# Building an Antibody Interface on an Arginine-Studded Patch

Hydantoin racemase, from Hyphomicrobiales, interconverts the mirror-image forms of hydantoins. The patch studied here poses a mixed chemical problem. The target's arginines R109, R110 and R124 offer positive charge, which invites acids. Between and beside them lie greasy or compact surfaces: P102, V103, A105 and P106, with V70 and I73 further along. A binder has to satisfy the charge without giving up close, water-excluding contact.

The binder is an antibody Fv, a heavy and a light variable domain, with each chain numbered sequentially. Every structure and every ranking below was computed, not measured, so whether any of these designs really binds is unknown.

Target: MSSLLLVPLLLRQLPPKGKLAVLTFDSKHCGEDLLGLAGRSERERVIIGGIEDGTTWQNEMKRPSIPTTVAEIESDIAGCISQLRAAHPEIAAVLLECTMFPVAAPAIRRMTGLPVYDTATLYRMTFASVAS

Starting design, heavy and light chains: VH: DVQLQESGPSLVKPSQTLSLTCSVTGDSITRDFWSWIRKFPGNRLEYMGYVDPNGDIFYNPSLKSRISITRDTSKNQYYLDLNSVTTEDTATYYCANEEDGYWGQGTLVTVSA VL: DIVLTQSPATLSVTPGNSVSLSCRASQSVEMYLHWYQQKSHESPRLLIKFARFLDSGIPSRFSGSGSGTDFTLSINSVETEDFGMYFCQQSLMDPLTFGGGTKLEIK

The two are predicted to dock like this:
């Protein structure tokens, strides 16, 4: 299941003017997928960033691909989210759309103080229980 | 650096409540996932439950009727209560932020008459 | 519940040789599979996160591979400090679960 399917649910968890940053490997592909899944008002609350210029992209595009370290992934994502937040200070949560990105989630939570979601986090939200 | 420390009794009688505290330093428990995990004799590990960044709590369904996890953000502590214990609850109990690889040193709790 | 089956249960090896440990999931966990080492009287030590990423400070003789349902932890040139228990753990779906472990012991 694509994590993008749950973007409307995430937006409902945010303050009314809050925006969701979606971080992905290729921002154009993600933008096209989002257009198919969310309404116009929802899409206007979504800011998409990609790492097309980063070390992780370069390593993965090589043949054979070069293994990317945790530090390299963290650095690329941190740079991306910092730029997005500078342009969009109303960003209130982050979705890591790429399957390589969850390893960076703890670092990004600490850096931003924001909720950071991935596929596993979204599974947990859809099956969340409240202890009584 | 993040550090976790379990505290509580090492001996609990059957039918009583096992209560443990995890004290966290070096990070805020209002971020990430903070878990209770236990290791039985024979090296079997069981995920008991966790508190998420929003303060919502997940319990392993196998324990749901007996377990309670709570937190106190002002003390940066989170807690485990396990009710109605039996000798089968004898285990080493860990608090952890396992996603980032941080574990307490563990505390052995023996349930015995 | 996602069941993680580790094999072999025990693996005897002479230091200097290389080994591979297997973890098989009952359904796909994608890359949400992690490897831990636990020595006697110690807490679990995270080795590999998300199938293939070495945790900070873990020697490069450890490596992980696989995705979906079949995962491997490899130790190149086992050292005496490597003996102990190894567990896989999945974090895709609640409840989070661990494998039964592989004991790595000196031959």
């Amino acid at each position: 299941m694509s994590s993008l399917l749950l973007v409307p649910l995430l937006l409902r968890q945010l303050p009314p003017k809050g925006k969701l940053a979606v971080l992905t490997f290729d921002s154009k592909h993600c933008g096209e997928d989002l257009l198919g899944l969310a309404g116009r008002s929802e899409r206007e609350r979504v800011i998409i960033g990609g790492i097309e210029d980063g070390t992780t992209w370069q390593n993965e595009m090589k043949r054979p691909s070069i293994p990317t370290t945790v530090a390299e992934i963290e650095s690329d994502i941190a740079g991306c989210i910092s730029q997005l937040r500078a342009a969009h200070p109303e960003i209130a949560a982050v979705l890591l759309e790429c399957t390589m990105f969850p390893v960076a989630a703890p670092a990004i939570r600490r850096m931003t103080g924001l909720p950071v979601y991935d596929t596993a986090t979204l599974y947990r939200m859809t099956f969340a229980s409240v202890a009584s | 650096d993040v550090q976790l420390q379990e505290s509580g009794p090492s001996l609990v009688k059957p039918s009583q409540t096992l209560s443990l505290t995890c004290s966290v330093t070096g990070d805020s428990i209002t971020r990430d996932f903070w878990s209770w995990i236990r290791k039985f004799p024979g090296n079997r590990l069981e995920y008991m439950g966790y508190v998420d960044p929003n303060g919502d709590i997940f319990y392993n369904p196998s324990l749901k009727s007996r377990i309670s996890i709570t937190r106190d953000t002002s003390k940066n502590q989170y807690y485990l209560d396990l009710n109605s214990v039996t000798t089968e609850d004898t285990a080493t109990y860990y608090c952890a932020n396992e996603e980032d690889g941080y574990w307490g040193q563990g505390t052995l709790v023996t349930v015995s008459a | 519940d996602i069941v993680l089956t580790q094999s072999p249960a025990t693996l005897s090896v002479t230091p200097g040789n290389s080994v591979s440990l297997s973890c098989r999931a009952s359904q796909s966990v994608e890359m949400y599979l992690h490897w831990y080492q636990q020595k006697s009287h110690e807490s679990p030590r995270l080795l590999i996160k998300f199938a293939r990423f070495l945790d900070s400070g873990i020697p490069s003789r450890f490596s992980g591979s696989g995705s979906g349902t079949d995962f491997t932890l490899s130790i190149n040139s086992v050292e005496t400090e490597d003996f102990g228990m190894y567990f896989c753990q999945q974090s895709l779906m609640d409840p989070l679960t661990f494998g039964g472990g592989t004991k790595l012991e000196i031959k």

In the starting model, the heavy chain leaned on charge: D27, D32, E99 and D100 all formed salt bridges with target R109, R110 or both. The light chain supplied most of the greasy contact, with F50 and F53 covering P102, V103, V70 and I73, while its D94 paired with target R124. Each variant below was compared with the incumbent, the best design at that point.

## 1. Heavy D56L/E99Y

This variant changed two heavy-chain loops. D56, in CDR-H2, had no lasting contact with the target. E99, in CDR-H3, sat against target P106 and formed a salt bridge with R109.

The variant came out ahead in the prediction and became the incumbent. Y99 now packed against target A105 and P106 and hydrogen-bonded to D118, while L56 still made no lasting contact. Elsewhere, heavy E98 gained a salt bridge with R124. A plausible reason is that an aromatic ring suited the proline-lined surface better than a charged side chain, but the two substitutions were not separated.

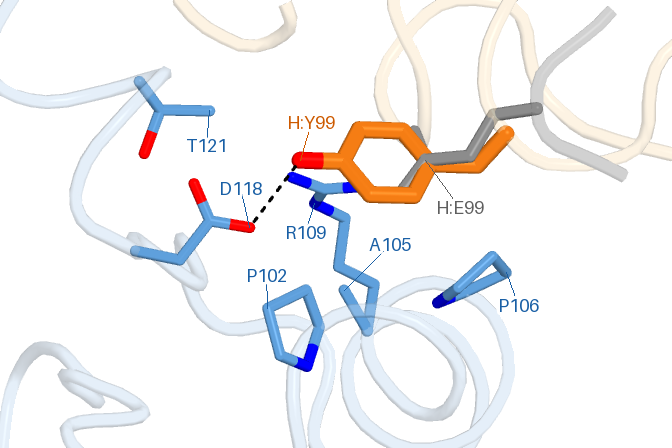
Heavy E99Y, with the old side chain in gray, the new one in orange and target residues P102, A105, P106, R109, D118 and T121 in blue. Only one of the repeated predictions is pictured each time, with dashes for its possible hydrogen bonds; the description keeps to bonds found in a majority of the models.

## 2. Heavy R31I, light D94L

One substitution fell in each chain. Heavy R31, in CDR-H1, only grazed target R109, a residue of the same charge. Light D94, in CDR-L3, packed against R124 and held it in a salt bridge.

The calculation favored this variant, and both substitutions were carried forward. I31 settled against target G113 and L114, and L94 lay along R124 and F127. Removing a positive charge near target arginines may have helped, as may the added greasy contact. The pair does not show which mattered, or whether losing the D94 salt bridge carried a cost.

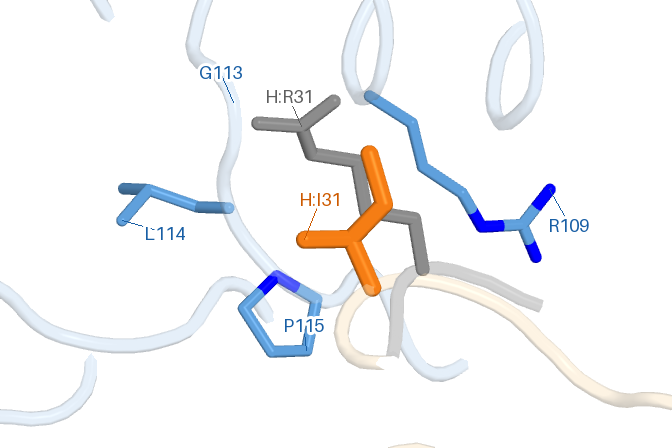
Heavy R31I, with the old binder laid onto the new pose, near target R109, G113, L114 and P115.

## 3. Heavy I31S/Y99D

Both substitutions revisited changed positions. I31 was packed against target G113 and L114. In this incumbent model Y99 touched P106, R109, D118, T121 and R124 only lightly.

The result was a poorer predicted binder, so the incumbent stayed. S31 made no lasting contact, and D99 kept only P106. Light L92 picked up packing on A120 and Y123, but heavy I57 lost its backbone pairing with S129. Small or charged side chains probably covered this surface less well than the larger ones they replaced, though the blame cannot be divided between them.

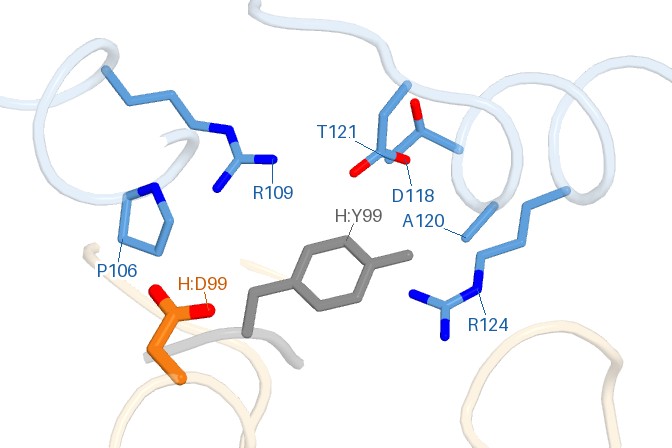
Heavy Y99D, near target P106, R109, D118, A120, T121 and R124.

## 4. Light M31G

This single substitution was in CDR-L1, where M31 made no lasting contact with the target.

Predicted affinity was essentially unchanged, and the incumbent was retained. G31 made no lasting contact either. With nothing at the interface to lose, trimming the side chain away would be expected to matter little.

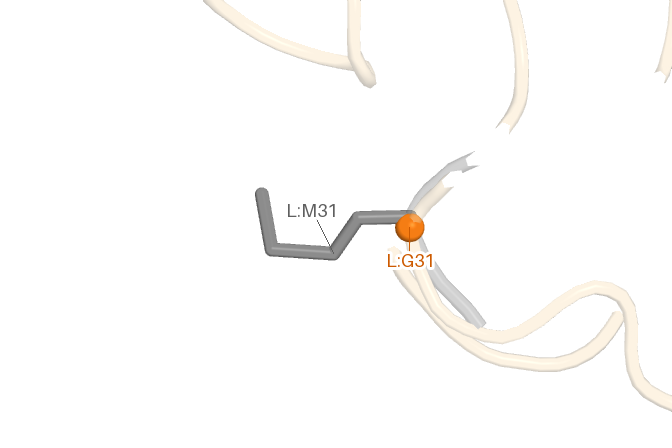
Light M31G, with no target residue close enough to be drawn.

## 5. Heavy D27E

D27, in CDR-H1, was one of the original acids facing target R110. In this incumbent model it made only light contact with that arginine.

The variant ranked level with the incumbent, which was kept. E27 did form a salt bridge with R110, yet the prediction barely moved. Aspartate and glutamate carry the same charge, so the exchange probably preserved most of what the position offered.

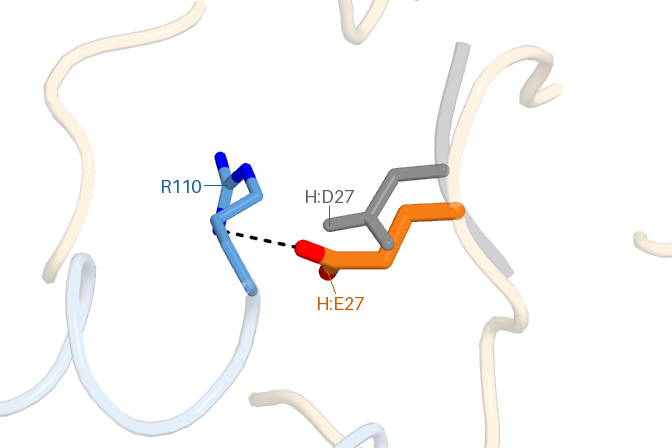
Heavy D27E, near target R110.

## 6. Light L92I

L92 sat in CDR-L3, in loose contact with target A120, Y123 and R124.

The calculation saw no real difference, so L92 stayed. I92 touched the same three residues just as loosely. Light Y32 gained packing on D118, while heavy N54 and Y59 lost contacts with Q13 and S129. Leucine and isoleucine are similar in size and greasiness, which fits the flat result.

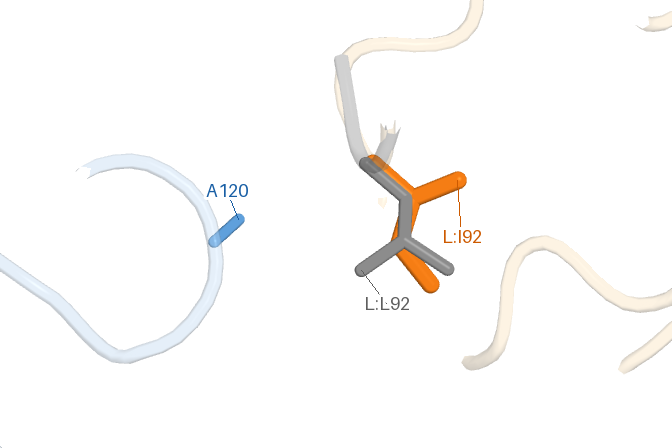
Light L92I, near target A120.

## 7. Heavy F33W/F58S

Two heavy-chain phenylalanines were replaced. F33, in CDR-H1, packed against target Y117 and T121. F58, in CDR-H2, packed against F127 and A128.

The modelled interface deteriorated, and neither substitution was kept. W33 held on to Y117 and T121 and added V116, but S58 made no lasting contact. Heavy Y50 also lost its hydrogen bond to R124. The loss of the greasy ring at 58 is the likelier weakness, although the pairing leaves W33 untested on its own.

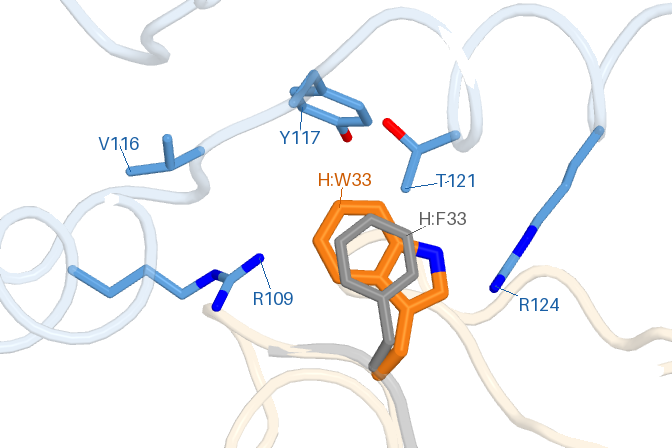
Heavy F33W, near target R109, V116, Y117, T121 and R124.

## 8. Heavy D52W/Y59L

Both substitutions were in CDR-H2. D52 brushed target Y117, and Y59 packed against S129.

This variant came out behind in the prediction, so the incumbent stood. W52 made many contacts: its side chain hydrogen-bonded to the backbone of T121 and packed against R124, M125 and A128. L59 kept only a light touch on A131. Meanwhile, heavy N54 lost its hydrogen bond to Y117, and E98 lost its salt bridge with R124. The large tryptophan may have gained its contacts at its neighbors' expense, but Y59L changed too.

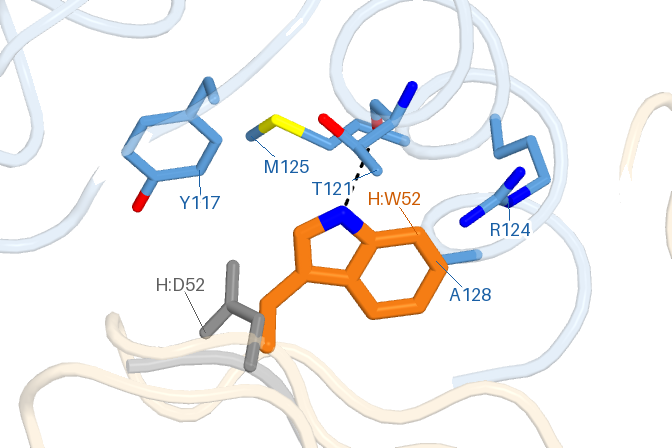
Heavy D52W, near target Y117, T121, R124, M125 and A128.

## 9. Heavy I57L

I57, also in CDR-H2, paired backbone to backbone with target S129 and packed its side chain against A131.

The prediction placed this variant level with the incumbent, which did not change. L57 kept the backbone pairing but lost the packing on A131. The backbone link does not depend directly on the side chain, which may be why a similar greasy residue was tolerated.

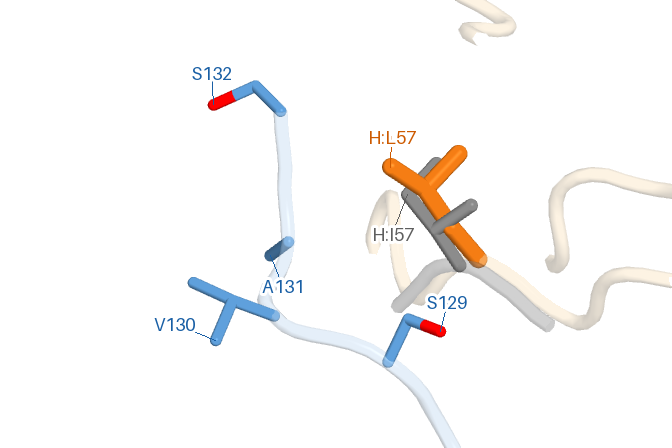
Heavy I57L, near target S129, V130, A131 and S132.

## 10. Heavy Y50Q

Y50, at the start of CDR-H2, hydrogen-bonded to target R124.

Predicted affinity was higher, and Q50 joined the incumbent. The local contacts do not explain this, since Q50 only skimmed R124. The larger changes came at CDR-H1: I31 moved off L114 to pack against P106 and R110, and its backbone hydrogen-bonded to R109. In exchange, heavy D32 lost its salt bridge with R109. The better-placed isoleucine may account for the gain, but that is only an inference.

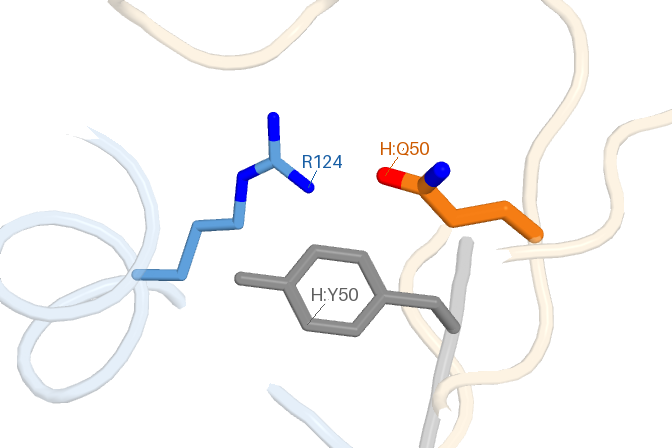
Heavy Y50Q, near target R124.

## 11. Heavy Y59V

Y59 now made only light contact with target F127 and V130.

The variant was neither favored nor disfavored by the calculation, and Y59 remained. V59 still brushed F127 but no longer reached V130, while heavy I31 gained packing on R109. A side chain making so little contact probably had little to lose by shrinking.

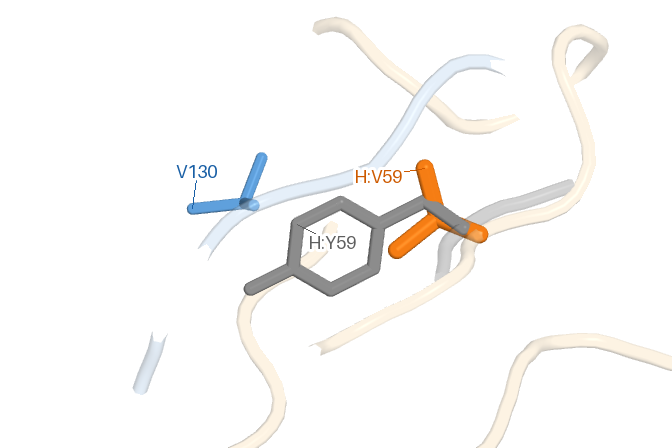
Heavy Y59V, near target V130.

## 12. Heavy Y99D, light M93L

With Q50 in place, heavy Y99 packed against target P102, A105, P106 and D118, and hydrogen-bonded to D118. Light M93, in CDR-L3, packed against Y123.

The pair made a poorer predicted binder, and the incumbent was retained. D99 made no lasting contact, while L93 still packed against Y123. Heavy D32 regained its salt bridge with R109, but I31 lost both its packing on P106 and its backbone hydrogen bond to R109. Replacing an aromatic ring with a small acid next to the target's own D118 is the likelier problem, though M93L was not tested alone.

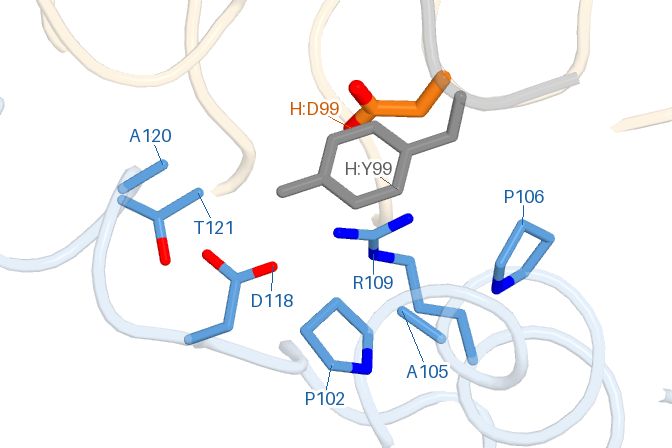
Heavy Y99D, near target P102, A105, P106, R109, D118, A120 and T121.

## 13. Heavy Y99H, light F50L

Heavy Y99 had the same contacts as before. Light F50, in CDR-L2, packed against target P102 and V103.

Predicted affinity was lower, and both original residues stayed. H99 kept A105 and P106 but lost P102 and D118, including the hydrogen bond. L50 still covered P102 and V103. Light Y32 also lost its contacts with D118 and its hydrogen bond to the backbone of T119. Histidine's smaller ring may have filled the space less fully than tyrosine's, but the two substitutions cannot be separated.

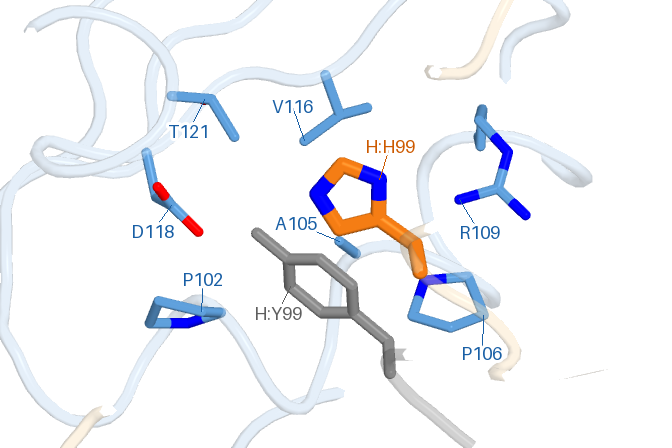
Heavy Y99H, near target P102, A105, P106, R109, V116, D118 and T121.

## 14. Heavy Y59S, light R52K

Heavy Y59 was still only grazing target F127 and V130. Light R52, in CDR-L2, packed against M100.

The prediction held steady, and the incumbent was unchanged. S59 brushed F127 alone, and K52 made no lasting contact. Both lost contacts were probably minor contributors, although opposing effects could also cancel within a pair. At 52 the positive charge was preserved.

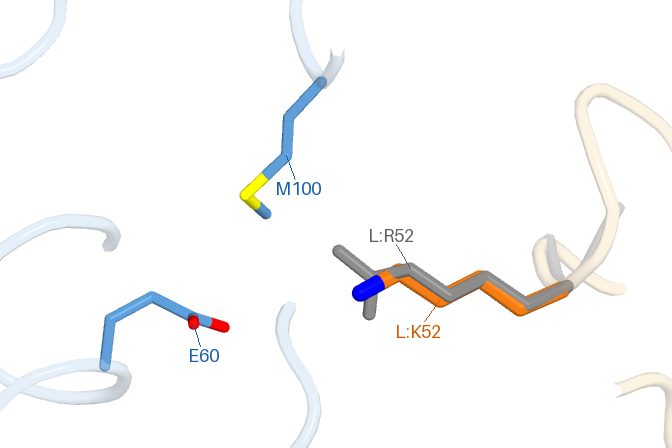
Light R52K, near target E60 and M100.

## 15. Light L92R/L94S

Both substitutions were in CDR-L3. L92 packed against target T119, A120 and Y123, and L94 packed against R124 and F127.

The modelled interface was worse, and the leucines stayed. R92 kept only a slight touch on A120, S94 made just light contact with R124 and F127, and the whole binder shifted on the target. Heavy D27 lost its salt bridge with R110. Swapping greasy side chains for a charged one and a small polar one probably weakened this corner, with the shares unknown.

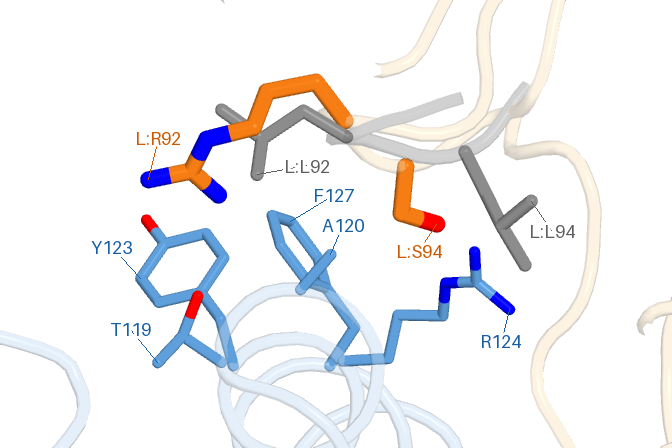
Light L92R and L94S, near target T119, A120, Y123, R124 and F127.

## 16. Heavy I57V, light L94D

Heavy I57 now paired backbone to backbone with target V130 and packed against S132. Light L94 lay against R124 and F127.

This variant was a far poorer predicted binder, and the incumbent stood. D94 recovered a salt bridge with R124 but lost F127. V57 paired with S129 instead and packed against A131. The binder shifted again, costing heavy D27 its salt bridge with R110 and I31 its packing on P106 and R110. The regained charge pair evidently did not offset the rest in the model, but the size of the drop cannot be assigned to either substitution.

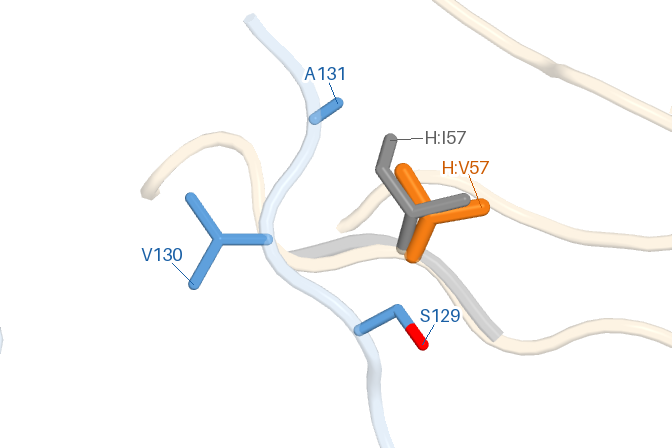
Heavy I57V, with the old binder laid onto the new pose, near target S129, V130 and A131.

## The final design

The overall best was the incumbent left by the Y50Q variant. It carried heavy R31I, Y50Q, D56L and E99Y, with light D94L, and was predicted to be far better than the starting design.

Final design, heavy and light chains: VH: DVQLQESGPSLVKPSQTLSLTCSVTGDSITIDFWSWIRKFPGNRLEYMGQVDPNGLIFYNPSLKSRISITRDTSKNQYYLDLNSVTTEDTATYYCANEYDGYWGQGTLVTVSA VL: DIVLTQSPATLSVTPGNSVSLSCRASQSVEMYLHWYQQKSHESPRLLIKFARFLDSGIPSRFSGSGSGTDFTLSINSVETEDFGMYFCQQSLMLPLTFGGGTKLEIK

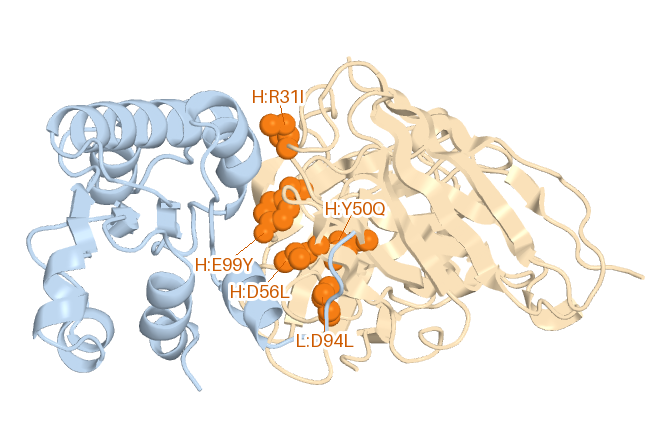
The whole modelled complex, with the target in pale blue, the binder in pale orange and the side chains that differ from the start as orange spheres.

## What this target wants from a binder

The predictions favor greasy and aromatic contact between a few well-placed charges. Heavy 99 is the clearest case: tyrosine, which reached P102, A105, P106 and D118 in the final model, was preferred to glutamate, aspartate and histidine, though always alongside another substitution. Heavy 31 appears to want a greasy residue such as isoleucine, not arginine or serine, with the same caveat.

On the light chain, leucine at 94 ranked above aspartate and serine, again only in pairs. Position 92 accepted leucine or isoleucine equally, while arginine appeared only in a losing pair. Phenylalanine at heavy 58 looks worth keeping. Glutamine at heavy 50 has the firmest support, having been tested alone, even though its own contacts do not explain the benefit.

Acids still have a place. Heavy D27 faced R110, where glutamate served equally well, and E98 faced R124. What the predictions disfavor is assuming that every nearby arginine needs an acid: at heavy 99 and light 94, the acid-bearing variants ranked lower.

Some positions leave room to maneuver. Light 31 tolerated glycine, heavy 59 tolerated valine, and heavy 57 tolerated leucine; valine at 57 remains doubtful because it was tried only in the heavily disfavored final pair. Finally, more contact at one residue is no guarantee of a better prediction, as the tryptophan at heavy 52 showed. The effect on its neighbors needs checking too.